The target is 2-oxo-4-hydroxy-4-carboxy-5-ureidoimidazoline decarboxylase from Paenibacillus, possibly a single domain of it: MEMTQKPWQLWSKEEFLQQFGGLYEHSAWITEQAWEHQPFNNLQDMLNTMKNIVAESSQETQLTLLRQHPDLGTKIEMSEHSQSEQAGAGLTGLSAEQFEQLAELNRNYTEQYQFPFILAVKGKSTDQILESMRQRTGRSATEEFQTALGQVHTIAGLRLQMWAEERNLYRKQVE

The starting design is a minibinder of 69 residues: NNDDDEEKLREYRKEIDIQIMFIQMIKYLKKKLMKSKDPKEKEKLKKNIAEHEKILMKYMIKLIEKINQ

Folding the sequences together gives this model.
């Protein structure tokens, strides 16, 4: 996919943080450190830089990043991105029984791992989301920690792609 | 003993977390009801809110019963 414009290359640090500081929930420090690697040639390079920043941070910092993500509606305050993504998957249209299943699965997961269940829910049905929660509960703590970090990065990537699509920064290749 | 009490507090907190999820969902549904102008949608929202409130009450009663043990 070819970029038609690279507006981020002209931004101040303040503009960069205003636009991208919310890619990771309550973790603008990732975006702030990524700024030091400007200019980015494309959004994938930017995302890869952010992934590396997280990967090089301490395990305690990574755990904090996970814990700052809202699980599927259990936290009192959710960021604008998280609320929109949950609504896009139809999670706000659940029956009371489906919502109870979600709440119980979320409690069991959080009890076991001590961080919230994190899943990029775009394009998934309610049943697929519930099944993912069942399958991921019971895995080793080390394996699930890495899976959860992967989902945080996937969510940030989807947010970045949506940001670019809203601004028509990509041009489809025509055959 | 203190270890027993701490374990009970963790169990109570888990039940409270589920109640908070239901309270947040009920608040969301009530906001949708207030904004809705479609009578069919309003009726469905009222039923959905009532079902969520019924389940919330179930969890509240469970917690009260645990405390009284």
């Amino acid at each position: 996919m070819e970029m038609t414009q690279k507006p981020w290359q002209l931004w101040s640090k303040e503009e960069f943080l205003q636009q991208f500081g919310g890619l990771y929930e309550h973790s603008a420090w990732i975006t702030e450190q990524a700024w030091e690697h400007q200019p980015f040639n494309n959004l994938q390079d930017m995302l890869n830089t952010m992934k590396n920043i997280v990967a090089e941070s301490s395990q305690e910092t990574q755990l904090t990043l996970l814990r700052q993500h809202p699980d599927l509606g259990t936290k009192i305050e959710m960021s604008e991105h998280s609320q929109s993504e949950q609504a896009g998957a139809g999670l706000t249209g659940l029956s009371a029984e489906q919502f109870e299943q979600l709440a119980e699965l979320n409690r069991n997961y959080t009890e076991q791992y001590q961080f919230p269940f994190i899943l990029a829910v775009k394009g998934k049905s309610t049943d697929q989301i519930l099944e993912s929660m069942r399958q991921r509960t019971g895995r080793s703590a080390t394996e699930e920690f890495q899976t959860a970090l992967g989902q945080v990065h996937t969510i940030a990537g989807l947010r970045l792609q949506m940001w670019a699509e809203e601004r028509n920064l990509y041009r489809k290749q025509v055959e | 003993n203190n270890d027993d009490d701490e374990e009970k507090l963790r169990e109570y907190r888990k039940e409270i977390d589920i109640q908070i999820m239901f309270i947040q969902m009920i608040k969301y549904l009530k906001k949708k009801l207030m904004k809705s102008k479609d009578p069919k949608e309003k009726e469905k929202l009222k039923k959905n809110i009532a079902e969520h409130e019924k389940i919330l009450m179930k969890y509240m009663i469970k917690l009260i019963e645990k405390i009284n043990q």

The site spans helical target residues from G73 to H81 and from A96 to E111, along with the loop residues G93, L94 and S95. It combines a nonpolar patch around A96, F99 and A103 with many glutamates and the basic R107. The binder faces it with two helices. All structures and outcomes here are computed, and none has been checked by experiment. Each variant is made from the best design so far, called the working design, and compared with it.

The first edit is I18G, on the binder's first helix, where isoleucine packs against the target's A103 and R107. It is strongly disfavored by the calculation, and no reliable bound pose emerges. Glycine probably costs both the packing and some helix stability.

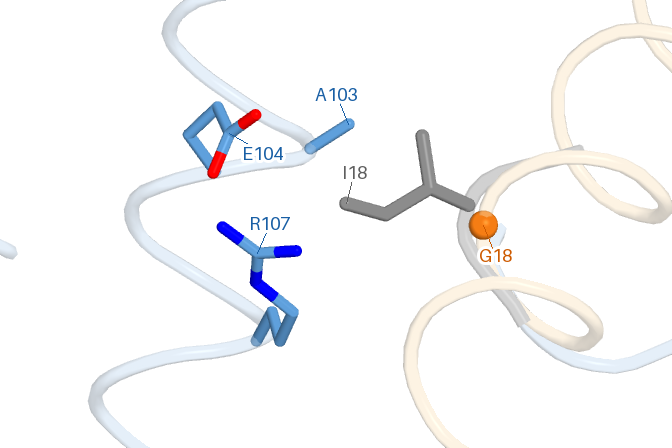
I18G is laid onto the earlier pose near A103, E104 and R107, with the old side chain in gray, the new in orange and target residues in blue. Dashes in these pictures mark polar contacts in a single prediction; the text goes by what most predictions agree on, which may be fewer bonds.

The next variant combines M25L and Y59K. M25 rests on the target's F99, while Y59, on the second helix, packs against and hydrogen-bonds to E100 and E104. The pair is inferior by the score, and its placement is uncertain. Lysine might seem a natural partner for glutamates, but its effect cannot be separated from that of the branched leucine.

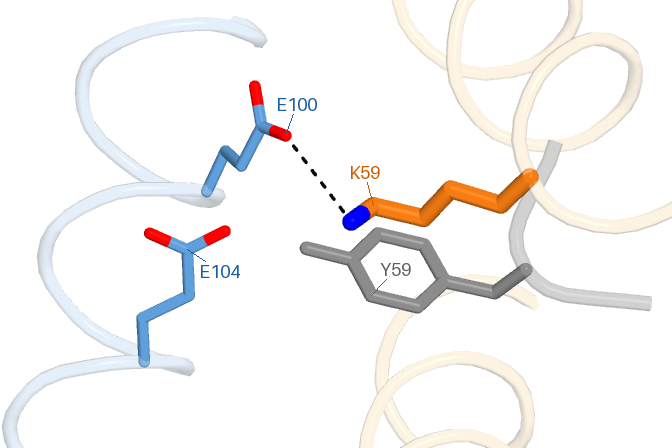
Y59K is shown with the target's E100 and E104.

L29K replaces a first-helix leucine that only grazes the target's T92. The edit is predicted to be harmful, and the binder has no dependable pose. So faint a contact does not explain the result; leucine may help hold the binder's own helices together.

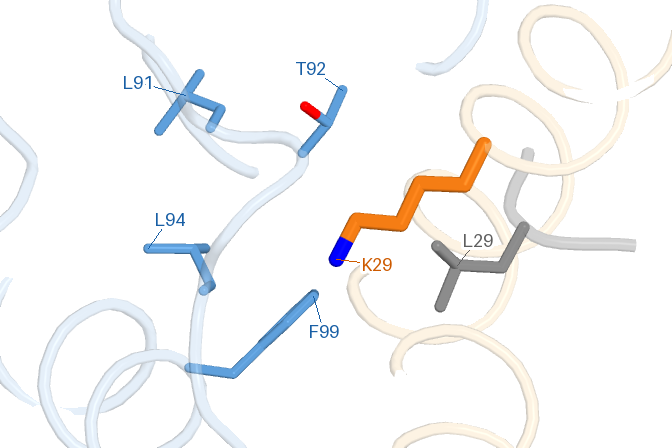
L29K is shown near the target's L91, T92, L94 and F99.

K14R and F22Y both alter the first helix. K14 lies against the target's R107 and E111, forming a salt bridge with the latter, and F22 packs on F99 and E100. The calculation strongly disfavors this variant and cannot place it with confidence. Both edits look conservative, but the added hydroxyl or the bulkier charged group may not fit.

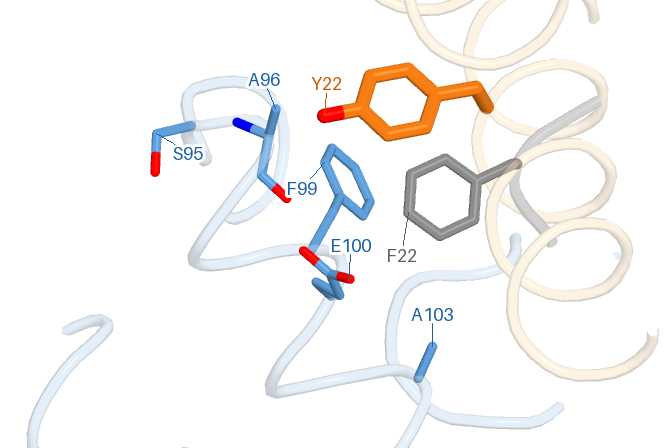
F22Y is shown among the target's S95, A96, F99, E100 and A103.

K14H, paired with M25L, changes the lysine that bridges to the target's E111 and the methionine on F99. By the score it is far inferior, again with no trustworthy pose. M25L has now appeared in two losing variants, which casts suspicion on it without isolating it.

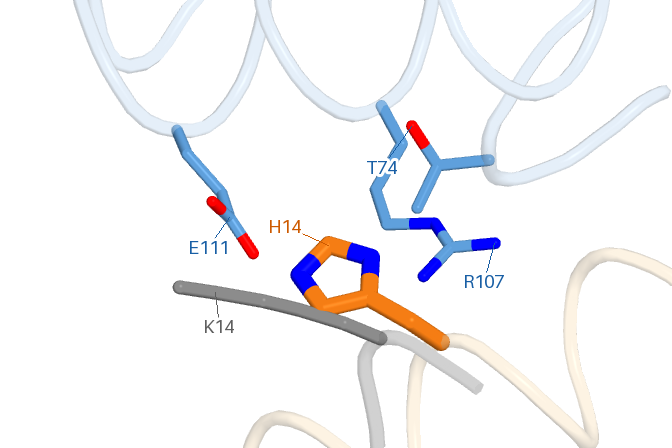
K14H is shown with the target's T74, R107 and E111.

I18Y enlarges the residue lying on the target's A103 and R107, while H52A trims a second-helix histidine that packs on A96 and F99. Together they are predicted to be very harmful, leaving the binding mode unresolved. Crowding at 18, a gap at 52, or both could be responsible.

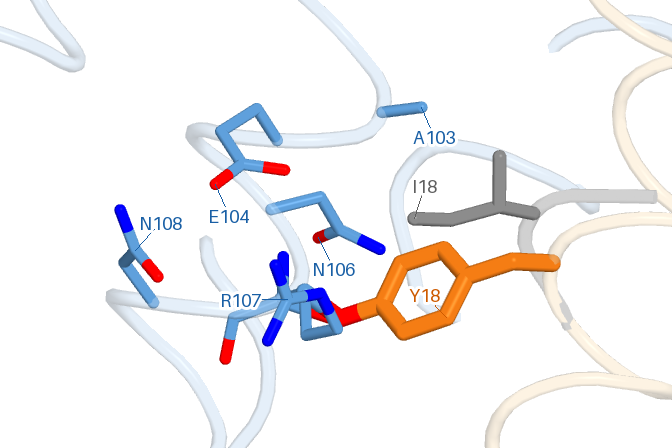
I18Y is shown beside the target's A103, E104, N106, R107 and N108.

On the second helix, E51K reverses a charge that just brushes the target's A96, and Y59W replaces the tyrosine bonded to E100 and E104. This variant is heavily disfavored by the calculation, and no convincing complex forms. Tryptophan lacks the hydroxyl and may be too large, though the lysine could also contribute.

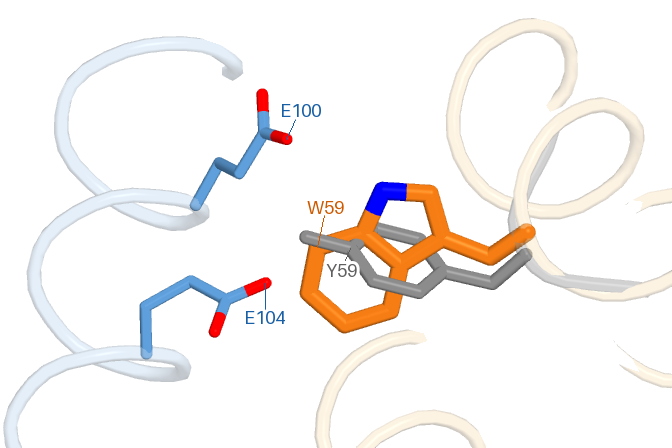
Y59W is laid onto the earlier pose beside the target's E100 and E104.

K14N, made alone, shortens and neutralizes the lysine that meets the target's R107 and E111. It is predicted to be harmless but brings no clear gain, so the starting design remains the working design. N14 still packs on R107 and now hydrogen-bonds to E111. Elsewhere, binder residues M21, M25 and Y28 gain packing on L72, L91 and S79 respectively, while I18 loses A103. The salt bridge at 14 therefore seems dispensable, at least when a hydrogen bond replaces it.

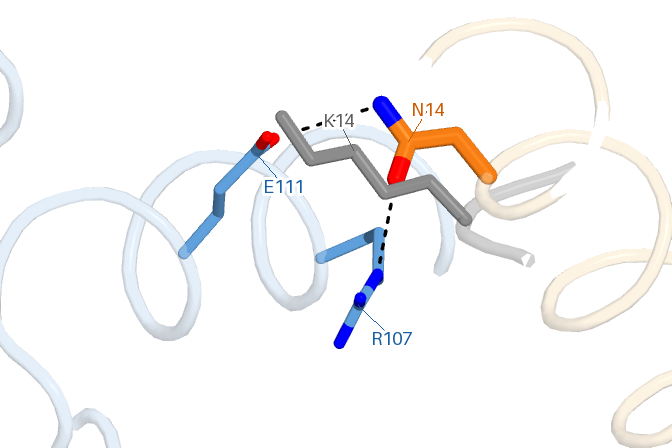
K14N is shown with the target's R107 and E111.

Y28S removes a large first-helix ring that packs on the target's T92. The result is superior by the score and becomes the working design. Serine makes only glancing contact with I76 and T92, but the binder gains packing along the same helix: D17 on R107, M21 on L72 and Q24 on G73. The tyrosine may have been keeping that helix from settling against the target.

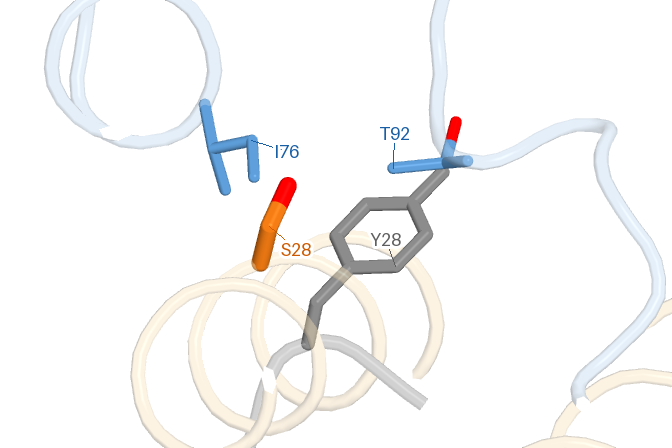
Y28S is shown near the target's I76 and T92.

I18M and F22I reshape neighboring nonpolar residues. In the working design, I18 lies on the target's A103 and E104, and F22 on F99 and E100. The pair is strongly disfavored by the calculation and yields no reliable pose. Both replacements are hydrophobic, which suggests that shape matters here as well.

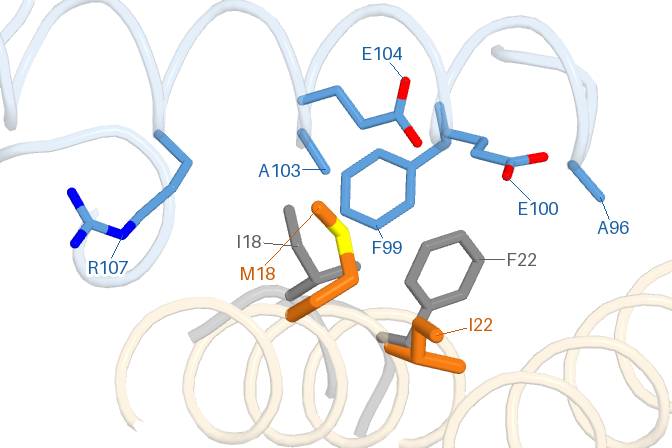
I18M and F22I are laid onto the earlier pose near the target's A96, F99, E100, A103, E104 and R107.

R13K changes a first-helix residue that scarcely reaches the target's R107, and I55E changes a second-helix residue packed on A96 and E100. This combination is predicted to be very harmful, and its docking is uncertain. I55E is the likelier cause, since it trades nonpolar packing for a negative charge next to E100, but it is not tested alone.

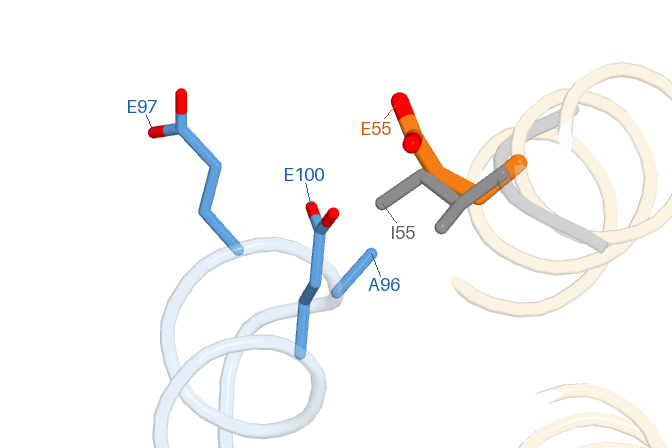
I55E is laid onto the earlier pose beside the target's A96, E97 and E100.

M25R comes with E51A. By now M25 packs on the target's I76, L91, T92 and F99, while E51 only skims A96. The calculation favors the variant, and both edits join Y28S in the working design. R25 keeps the packing on F99, forms a salt bridge with E80 and hydrogen-bonds to the L94 backbone, while A51 still hardly meets A96. The binder's K32 also gains a salt bridge with E80, and N48 a hydrogen bond to the L94 backbone. Packing is lost from M21 to N106, Q24 to G73 and L29 to T92. Arginine plausibly suits this spot because its stem covers a ring while its tip reaches polar partners, although removing the charge at 51 may help too.

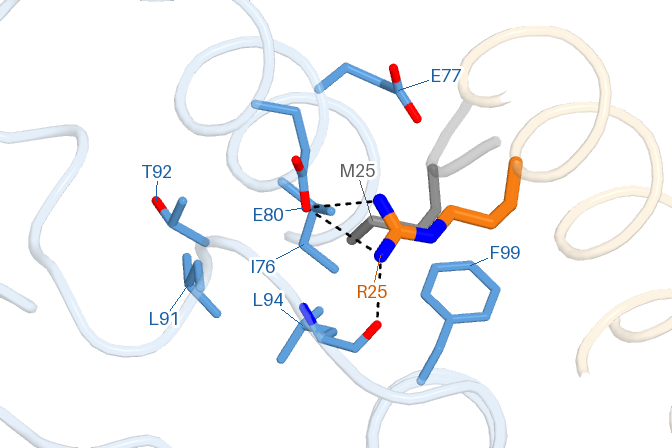
M25R is shown among the target's I76, E77, E80, L91, T92, L94 and F99.

D17N neutralizes an aspartate that packs on and forms a salt bridge with the target's R107, and R25Y replaces the arginine touching E80, L94 and F99. The variant is far inferior by the score, with no well-defined pose. Neither replacement can form a salt bridge, which may explain the decline.

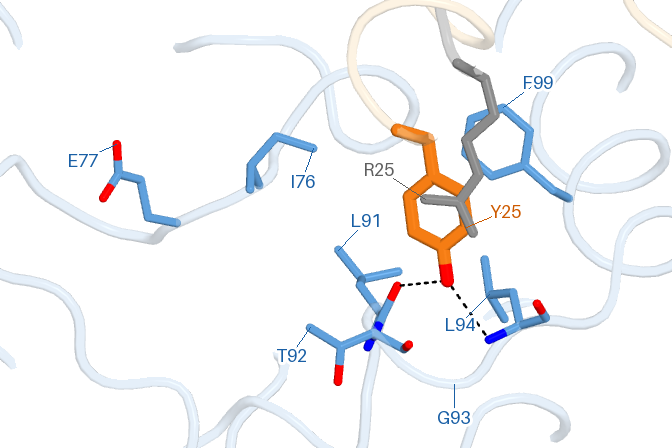
R25Y is shown near the target's I76, E77, L91, T92, G93, L94 and F99.

K14V and M21R replace the lysine bridging to the target's E111 and a first-helix methionine lying on F99 and A103. They are predicted to be very harmful. V14 packs on R107 but has no bond to E111, and R21 keeps F99 and gains a salt bridge with D71 while losing A103. The new charge pair apparently cannot offset placing arginine on the nonpolar patch, losing the polar link at 14, or both.

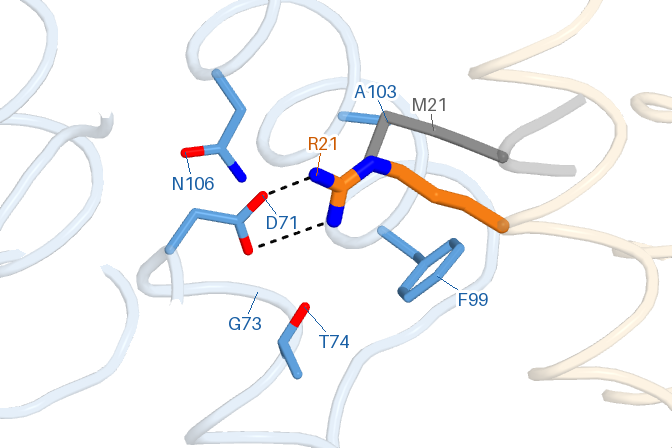
M21R is shown with the target's D71, G73, T74, F99, A103 and N106.

S28R and H52Y enlarge a residue on each helix. S28 now hydrogen-bonds to the target's E77, and H52 packs on A96 and F99. The calculation disfavors this pair. R28 packs against E77 and forms a salt bridge with it, and Y52 retains the histidine's packing, but the binder's R25 and N48 both lose their hydrogen bonds to the L94 backbone. The added bulk may push the binder off that loop.

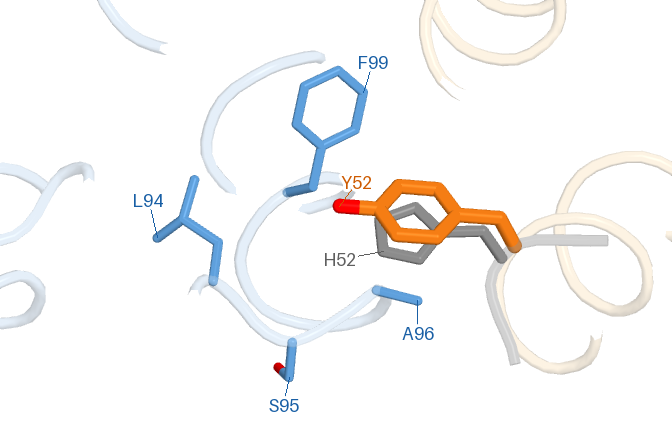
H52Y is shown beside the target's L94, S95, A96 and F99.

Q24L changes a first-helix residue with no persistent target contact, and Y59R replaces the tyrosine that hydrogen-bonds to the target's E100 and E104 and packs on E100. The variant is predicted to be helpful and becomes the working design. R59 forms salt bridges with both glutamates and packs on E104, while the binder's K58 gives up its bridge to E100. L24 likewise makes no lasting contact. Arginine's broad charged tip may span the glutamates better than lysine's, though the lysine variant had a different partner edit and background, and L24 could contribute by stabilizing its helix.

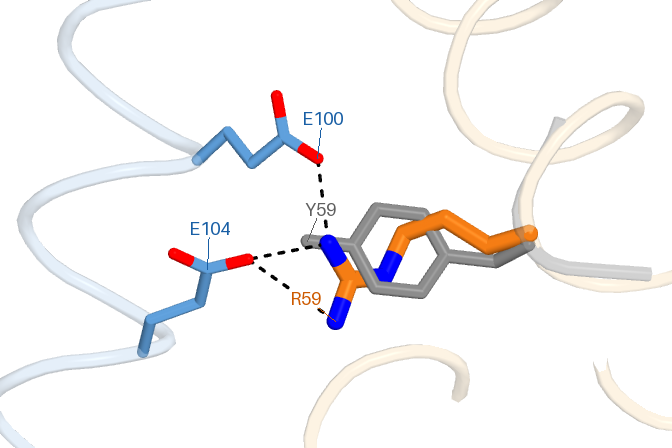
Y59R is shown with the target's E100 and E104.

The best design overall carries Q24L, M25R, Y28S, E51A and Y59R. It is far superior to the start by the score, and its interface is predicted with confidence: NNDDDEEKLREYRKEIDIQIMFILRIKSLKKKLMKSKDPKEKEKLKKNIAAHEKILMKRMIKLIEKINQ

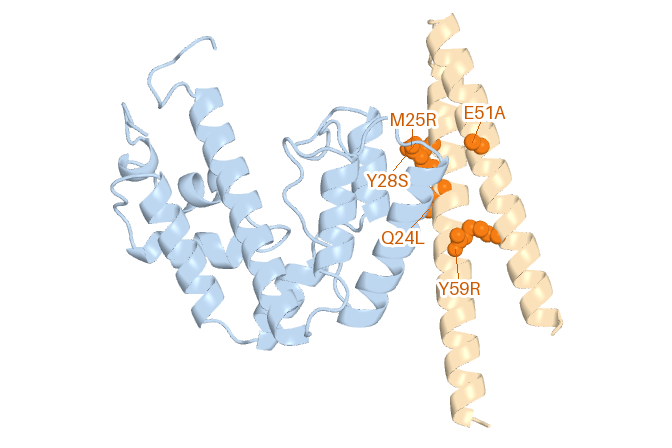
The final complex shows the target in pale blue and the binder in pale orange, with side chains that differ from the start as orange spheres.

For this target, the predictions favor a closely fitted, largely nonpolar center bordered by complementary charges. Binder residues I18, M21, F22, H52 and I55 cover the patch around the target's A96, F99 and A103, and every variant that alters one of them is disfavored, although only I18G is tested alone.

At one edge, the predictions favor arginine at binder position 25, joining K32 at the target's E80 and N48 at the L94 backbone, with a small serine at 28 beside E77. Arginine at 59 suits E100 and E104. At the other end, the binder's D17 pairs with R107 and R10 with E111, while position 14 accepts lysine or asparagine.

The predictions argue against glycine at 18, lysine at 29, bulk at 28, and new charges or altered shapes in the center. They favor added salt bridges where the central packing and the hydrogen bonds to the target's loop survive.